Shaping a nanobody against a folate pathway kinase

A protein surface that mixes charged and nonpolar groups poses an awkward problem: a binder gains by covering the nonpolar parts, but must compensate for any polar group it strips of water. The target here was 2-amino-4-hydroxy-6-hydroxymethyldihydropteridine diphosphokinase from Actinomycetes, at a site where alanines and tryptophans lie among arginines and acidic residues.

Target sequence: MTEPGHRDLLTRPPGTHVPFVLALGANLGEPLTTLRRAVADLRTAPGVGSLRVSPLARTAPVLAPGQAPQPDYLNAVVLGTTTLAPLALLELGRRLETAYHRRRAERWGARTLDVDVITVGDLVVDDPELTLPHPRAHLRAFVLAPWARTDPGAVLPGPDGGPVAELAARAADWDSLHWLGTDWLTGEVQGTAPARPAGGRP

Starting binder, a nanobody (VHH) of 117 residues: QVQLQESGGGLVQPGGSLRLSCAASGFPFSSLPLRWYRQAPGEEREFVAFIIGSFGSINYADSVKGRFTISRDNGKNTLYLQMNSLKPEDTAVYFCVARNEEINPSWGQGTQVTVSS

Co-folded model of the target and the binder:
């Protein structure tokens, strides 16, 4: 049995550059603008580099029975390398989320940027502050599919892991994910405006 | 672009059987992840089964396990759903859908299955 990693692995800088995967999501306010700014901020953040940004996807929200409709999400993943300890990378993500919560009055009730740390190297750690890999990554096509398009040979570590493309195809949200484009960081992107509440069927 | 056409639906008595077909064109079929969904009137679309050709994985919704069998014939570019021991609650429009991680999903137009006496 491979033990989950020790908490020291989350607080210790790795001493070299290690790969990471972050998942970005937004569905309120101006989600495309939010994601573009988050990527720009990541590109200038100390301790991260070699960034590769996935194609942009639109996905349906997961709604509980009787829940009111919500706007579709825009999703992307960012691959890169880091010299930060895993908890420092998590804190970087939290700072990005906070920045977009507070930028304008319109964003108070409509903010959201979600930044999830998916992997840091091959670490497998079950910790209350940060679980690696992200505990639900293996179930989410909105993480796995962009990751597979960016790194076709990617493997999710840990007991629920495996080839990322295979996990994506099994995910419940696999068929709700729609690609919007690969060069989405600048210029026009079609289909990013908040959708009317989903009631559509094929 | 993938084009999908379902067929094989119809009216059947409880306990009966039907085999649905989904003919595919416009894309390499043999490794394409394929799924069946169904939608009853006034209900949301429900997952029924998937087959992932490259990996050999097959899975079913709990409500159809043991009664439905998904299969594919790569020589005919056709996905099948064999439905046995049909119940009134299986009444729905059945859809096939195809995609991989590089393309957007393509849906067929659906085929109606009605189970009633």
């Amino acid at each position: 049995m491979t033990e989950p990693g020790h908490r020291d692995l989350l607080t210790r800088p790795p001493g070299t550059h290690v790969p990471f995967v972050l998942a970005l999501g937004a569905n309120l306010g101006e989600p495309l603008t939010t994601l573009r700014r988050a990527v720009a901020d990541l590109r200038t953040a100390p301790g991260v580099g070699s960034l590769r940004v996935s194609p942009l996807a639109r996905t349906a929200p997961v709604l509980a029975p009787g829940q009111a409709p919500q706007p579709d999400y825009l999703n992307a993943v960012v691959l890169g390398t880091t010299t930060l300890a895993p908890l420092a990378l998590l804190e970087l993500g939290r700072r990005l989320e906070t920045a977009y919560h507070r930028r304008r009055a319109e964003r108070w009730g409509a903010r959201t940027l979600d930044v999830d740390v998916i992997t840091v190297g091959d670490l497998v750690v079950d910790d209350p502050e940060l679980t690696l890999p992200h505990p639900r990554a293996h179930l989410r096509a909105f993480v796995l599919a962009p990751w597979a398009r960016t790194d076709p040979g990617a493997v999710l570590p840990g007991p629920d892991g495996g080839p990322v493309a295979e996990l994506a195809a099994r995910a419940a949200d696999w068929d709700s994910l729609h690609w919007l484009g690969t060069d989405w960081l600048t210029g026009e992107v079609q289909g990013t405006a908040p959708a009317r509440p989903a009631g559509g069927r094929p | 672009q993938v084009q999908l056409q379902e067929s094989g639906g119809g009216l059947v008595q409880p306990g009966g059987s039907l085999r649905l077909s989904c003919a595919a064109s416009g894309f390499p079929f043999s490794s394409l992840p394929l799924r069946w969904y169904r939608q009853a009137p006034g209900e949301e679309r429900e997952f029924v089964a998937f087959i992932i050709g490259s990996f050999g994985s097959i899975n079913y919704a709990d409500s159809v396990k043991g009664r439905f069998t998904i299969s594919r014939d790569n020589g005919k570019n056709t996905l099948y759903l064999q439905m046995n021991s049909l119940k009134p609650e299986d009444t729905a429009v059945y859809f096939c859908v195809a995609r991989n991680e590089e393309i957007n999903p393509s849906w067929g137009q659906g085929t109606q299955v009605t189970v009633s006496s």

All structures and binding outcomes described here were computed, and none was measured. Residues are numbered sequentially along each chain, rather than by an antibody scheme. Each mutation was made on, and compared with, the best design so far, called the working design.

Round 1. N104S shortened Asn104 in the binder's third complementarity-determining region (CDR3), where it rested against target His178 and Trp179 and hydrogen-bonded to the Trp179 backbone. In silico, the mutation lowered affinity sharply. No reliable bound structure emerged. Serine is also polar, but was probably too short to make the same bond.

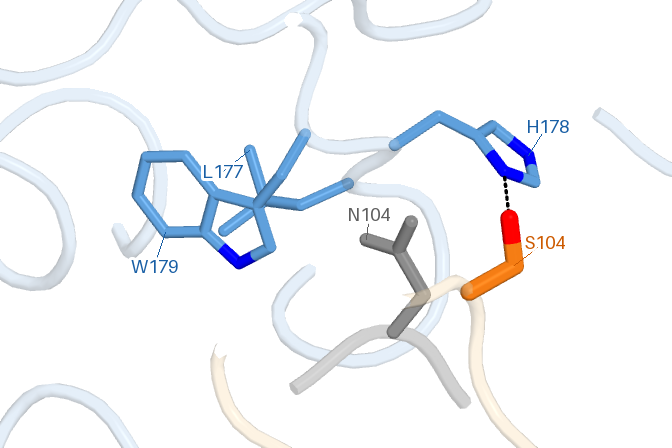
N104S near target Leu177, His178 and Trp179, with the old side chain in gray, the new one in orange and target residues in blue. The close-ups each come from a single predicted structure, whose polar contacts are dashed; the text goes by what most predictions agree on, which may be fewer bonds.

Round 2. V97A trimmed the binder's Val97, which lay against target Asp175 at the base of CDR3. The predicted effect on binding was a large reduction, and the variant could not be placed on the target with confidence. Removing valine's methyl groups may have left a gap beside Asp175 or loosened the foot of the loop.

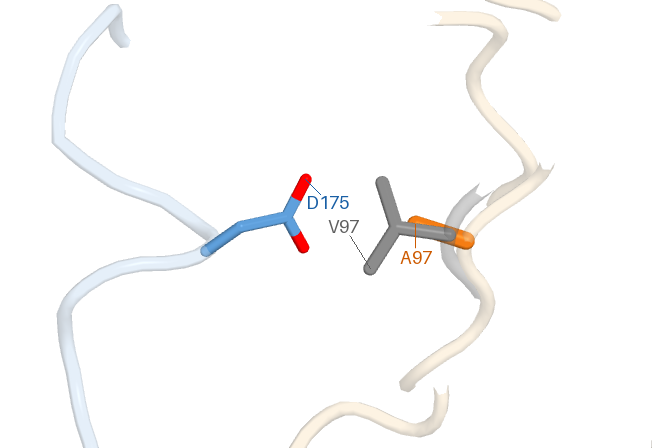
V97A beside target Asp175.

Round 3. N100F put an aromatic ring in place of CDR3 Asn100, which only grazed target Trp174. In a word, the prediction was worse, and by a wide margin. There was no trustworthy complex to inspect, and so slight an original contact does not explain the loss. Asparagine may have mattered for the shape of the loop itself.

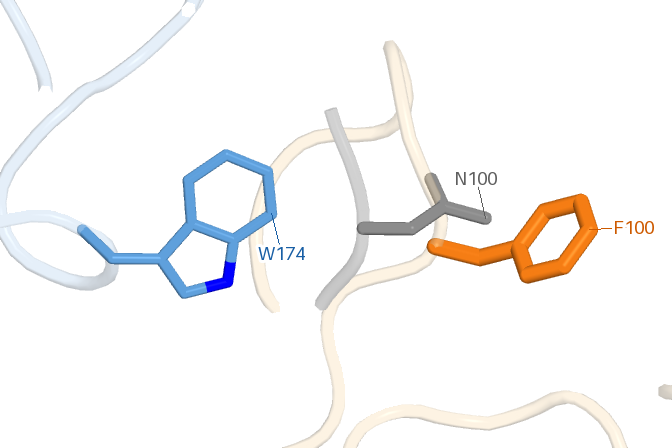
N100F near target Trp174.

Round 4. E102F replaced CDR3 Glu102, an acidic residue in marginal contact with target Arg149 and Trp179. Adding it was predicted to make binding tighter, and the variant became the working design. Phe102 settled against Arg149, although binder Arg99 stopped packing against target Leu177. An arginine offers both a hydrocarbon stem and a flat cationic head, which the ring plausibly used better than a glutamate that had formed no salt bridge.

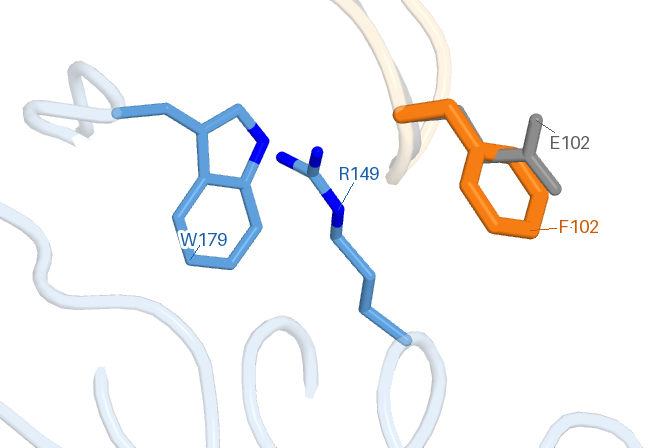
E102F with target Arg149 and Trp179.

Round 5. N104F exchanged the binder's Asn104, the neighbor of target His178 and hydrogen-bond partner of the Trp179 backbone, for a large nonpolar residue. The expected effect was much weaker binding, and no dependable binding mode was found. A phenyl ring cannot reproduce that hydrogen bond. Taken with the serine result, this suggested that both the reach and the polarity of the amide mattered.

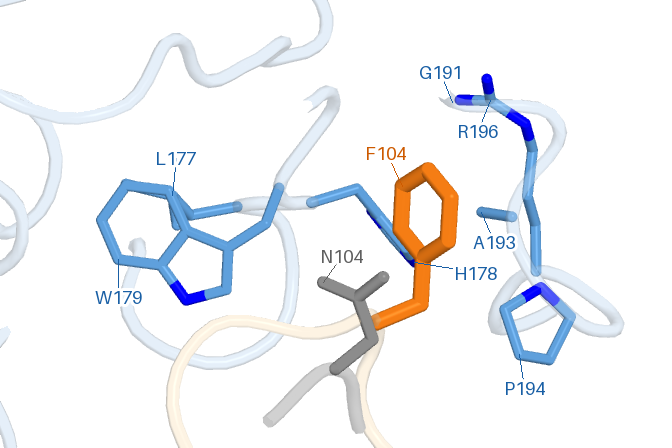
N104F laid onto the earlier design's pose, with nearby target residues including Leu177, His178 and Trp179.

Round 6. F55R placed a positive charge in CDR2. Binder Phe55 had touched target Glu166 in the starting model, but had no consistent partner in the working design. The mutation was computed to be roughly binding-neutral and was not kept. Arg55 found no lasting contact either, so the position probably contributed little to the interface by this stage.

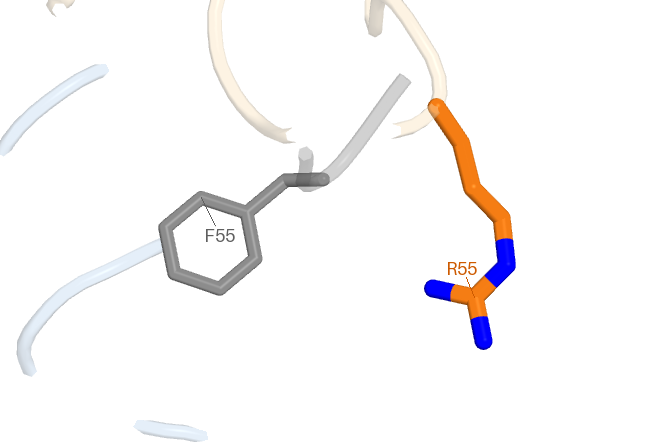
F55R with the old binder laid onto the new pose and no target residue close enough to be drawn.

Round 7. F102W enlarged the CDR3 ring that lay against target Arg149. In silico, affinity was essentially unaltered, so Phe102 stayed. Trp102 kept the Arg149 contact and reached target Pro152, while binder Glu101 gained packing against target Arg149 and Trp174. These additions brought no clear benefit, perhaps because the smaller ring already covered the useful surface.

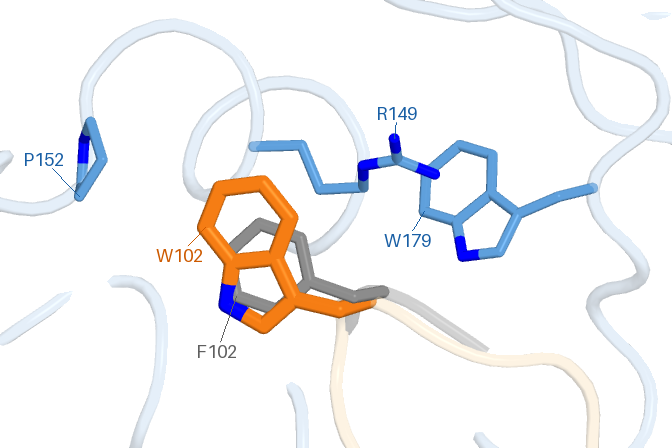
F102W with target Arg149, Pro152 and Trp179.

Round 8. I52W added bulk at CDR2 Ile52, which sat against target Ala169 and Arg170 at the end of a helix. Judged against the working design, the modelled effect was a steep reduction in binding. The variant had no well-defined position on the target. An indole was probably more than the space beside the helix could hold.

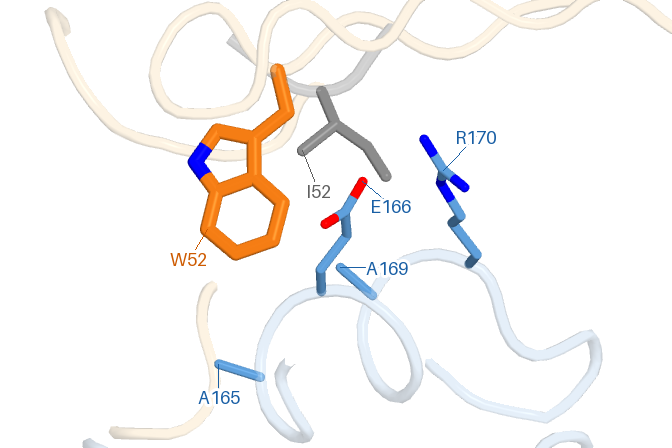
I52W near target Ala165, Glu166, Ala169 and Arg170.

Round 9. R99I removed CDR3 Arg99, which leaned on target Trp174 and hydrogen-bonded to the backbone of both Trp174 and Leu177. Put briefly, the forecast was far worse, with no convincing complex. Isoleucine can supply nonpolar surface, but its short, branched side chain donates no hydrogen bonds, so the hold on the target backbone was presumably lost.

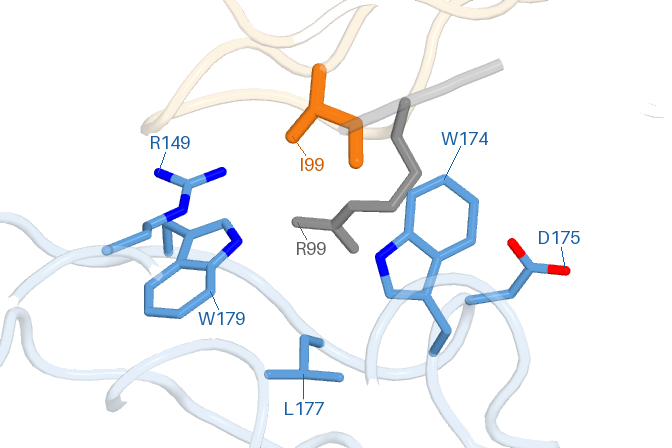
R99I with target residues including Trp174, Asp175 and Leu177.

Round 10. R35F replaced CDR1 Arg35, which formed a salt bridge with target Asp175, lay against Trp174 and hydrogen-bonded to the backbone of Ala169 and Ala171. The change was expected to make binding far weaker, and it left the bound arrangement uncertain. Phenylalanine might cover Trp174, but would likely leave the carboxylate and backbone carbonyls short of partners.

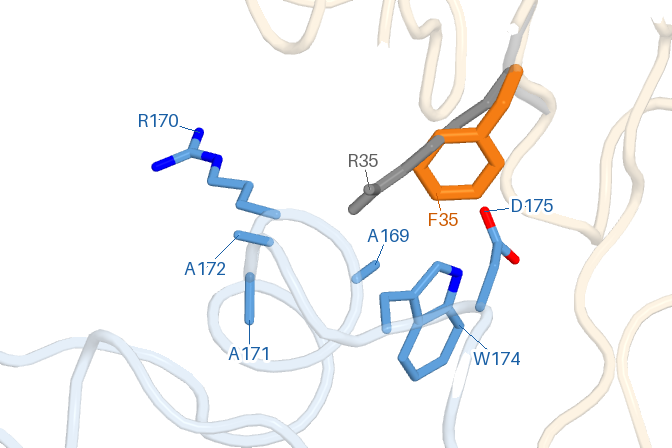
R35F laid onto the earlier design's pose, with target residues including Ala169, Ala171, Trp174 and Asp175.

Round 11. P33H changed CDR1 Pro33, which touched target Ala169 and Trp174. The predicted effect was much stronger binding, and P33H joined E102F in the working design. His33 touched the same target residues, and binder Arg99 regained its packing against target Leu177. The contacts alone hardly explain so large a gain. The flat imidazole may have fitted Trp174 better, or losing proline may have let the backbone relax.

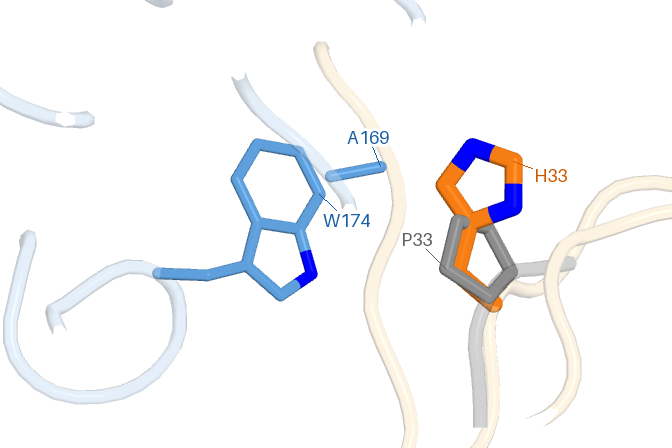
P33H with target Ala169 and Trp174.

Round 12. I52E introduced a negative charge where the binder's Ile52 met target Ala169 and Arg170. Applied to the working design, it was predicted to disfavor binding. Glu52 formed a salt bridge with Arg170 but gave up the original packing, while binder Phe50 picked up contact with Ala169. The ion pair apparently did not repay the lost nonpolar fit and the cost of taking water from a carboxylate.

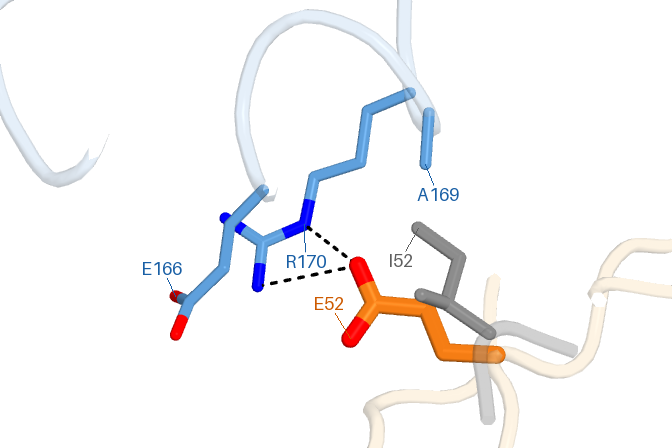
I52E with target Glu166, Ala169 and Arg170.

Round 13. I52Q put a neutral amide in place of the same isoleucine, beside target Ala169 and Arg170. In silico, affinity fell steeply. Gln52 merely brushed target Glu166 and Ala169, although binder Phe50 again reached Ala169. Glutamine offered neither isoleucine's packing nor glutamate's salt bridge. With tryptophan also disfavored, the position appeared to need a nonpolar side chain of moderate size.

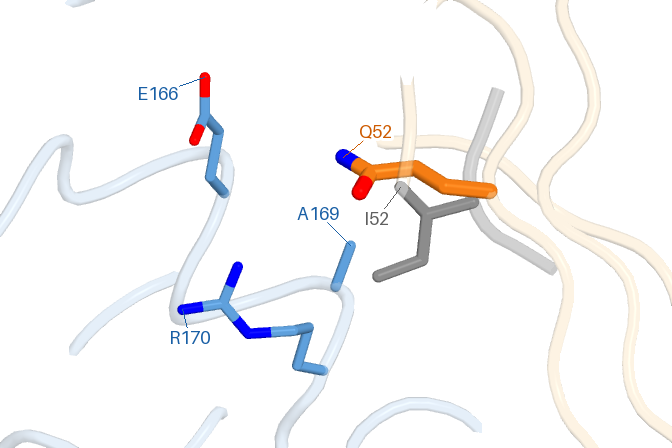
I52Q with target Glu166, Ala169 and Arg170.

Round 14. R99K kept the positive charge of binder Arg99, which packed against target Trp174 and Leu177 and bonded to the backbone of each. The computed effect was a large reduction in binding. Lys99 still touched Trp174 and bonded to Leu177, but lost the Trp174 hydrogen bond and the Leu177 packing. Target Asp175 also lost its salbridge partner, binder Arg35, and its contact with binder Val97, while binder Trp107 gained contact with target Asp175 and Pro202. Charge alone seemed insufficient, probably because arginine's broad guanidinium group helped organize the surrounding interface.

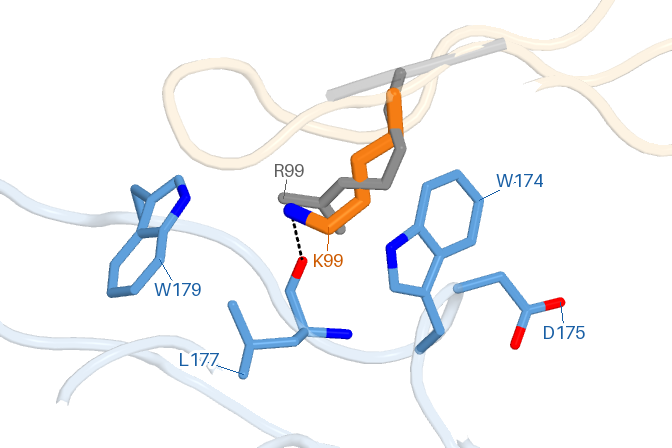
R99K with target Trp174, Asp175, Leu177 and Trp179.

Round 15. R35K made the same exchange at binder Arg35, which engaged target Trp174, Asp175 and the backbone of Ala169 and Ala171. The prediction, in a word, was worse. Lys35 kept the salt bridge and the Ala169 hydrogen bond, and lay against Trp174 and Asp175, but the bond to Ala171 disappeared. A single ammonium group presumably could not span all the acceptors that arginine had reached.

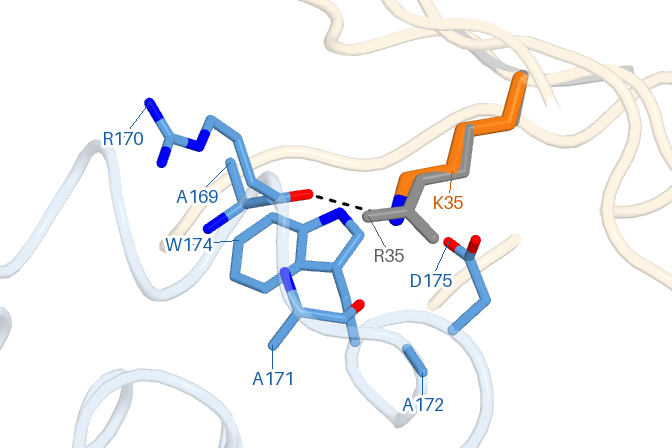
R35K with target residues including Ala169, Ala171, Trp174 and Asp175.

Round 16. F50D swapped CDR2 Phe50, whose ring rested on target Arg170, for a short acid. This was modelled to make binding weaker. Asp50 formed a salt bridge with Arg170, but binder His33 lost contact with target Ala169, and binder Arg35 lost its bond to target Ala171. Framework Arg45 also came close to the like charge of target Arg201. As at position 52, nonpolar cover seemed to suit Arg170 better than an opposite charge, though the other shifts may have contributed.

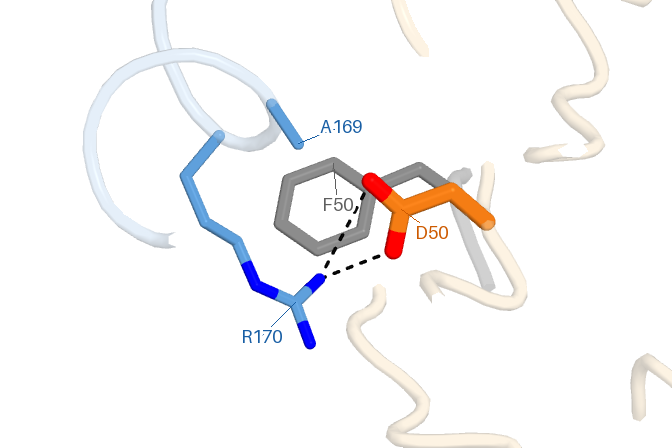
F50D with target Ala169 and Arg170.

Round 17. R35W substituted an indole for binder Arg35, the partner of target Trp174, Asp175 and the Ala169 and Ala171 backbone. The expected result was far weaker binding, and no credible bound structure was obtained. Tryptophan has a hydrogen-bond donor, but is bulky and uncharged. Both aromatics cost more here than lysine did, suggesting a need for positive charge as well as donors.

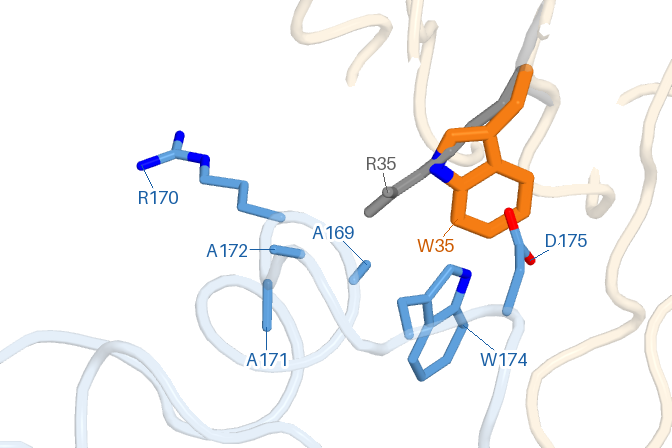
R35W laid onto the earlier design's pose, with target residues including Ala169, Ala171, Trp174 and Asp175.

Round 18. E101L replaced CDR3 Glu101, whose only steady contact in the working design was a hydrogen bond from its backbone to target Trp179. The mutation was predicted to favor binding and was kept. Leu101 preserved that bond and nestled against target Ala145, Ala148, Arg149 and Trp174. It probably filled a largely nonpolar patch that a carboxylate was poorly suited to occupy.

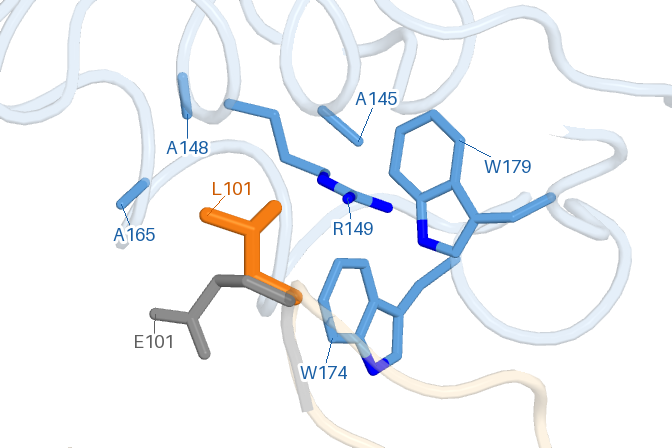
E101L with target residues including Ala145, Ala148, Arg149, Trp174 and Trp179.

The best design overall was E102F/P33H/E101L, which had a confidently modelled interface and was predicted to bind far better than the starting nanobody.

Final sequence: QVQLQESGGGLVQPGGSLRLSCAASGFPFSSLHLRWYRQAPGEEREFVAFIIGSFGSINYADSVKGRFTISRDNGKNTLYLQMNSLKPEDTAVYFCVARNLFINPSWGQGTQVTVSS

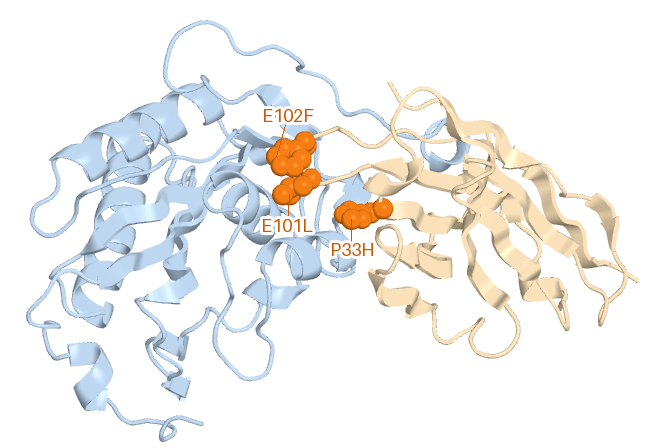
The final complex, with the target in pale blue, the binder in pale orange and the side chains changed by E102F/P33H/E101L as orange spheres.

For this target, the predictions favored a precise polar core with well-fitted packing around it. Binder Arg35 and Arg99 carried that core, bonding to the target backbone on either side of Trp174, with Arg35 also pairing with Asp175. Binder Asn104 supplied an amide for the backbone of target Trp179. The binder's Tyr37, Ser57 and Pro105 also made contact in the final model, but were never varied.

Around the core, the predictions favored histidine at binder position 33 beside target Trp174, leucine at 101 on the alanine-rich patch, and an aromatic ring at 102 against target Arg149. They also favored keeping binder Phe50 and Ile52 against target Arg170, and Val97 and Asn100 in CDR3. The changes to avoid were replacing either core arginine, even with lysine, shrinking Val97, putting large rings at 52, 100 or 104, and trading the packing on target Arg170 for a salt bridge.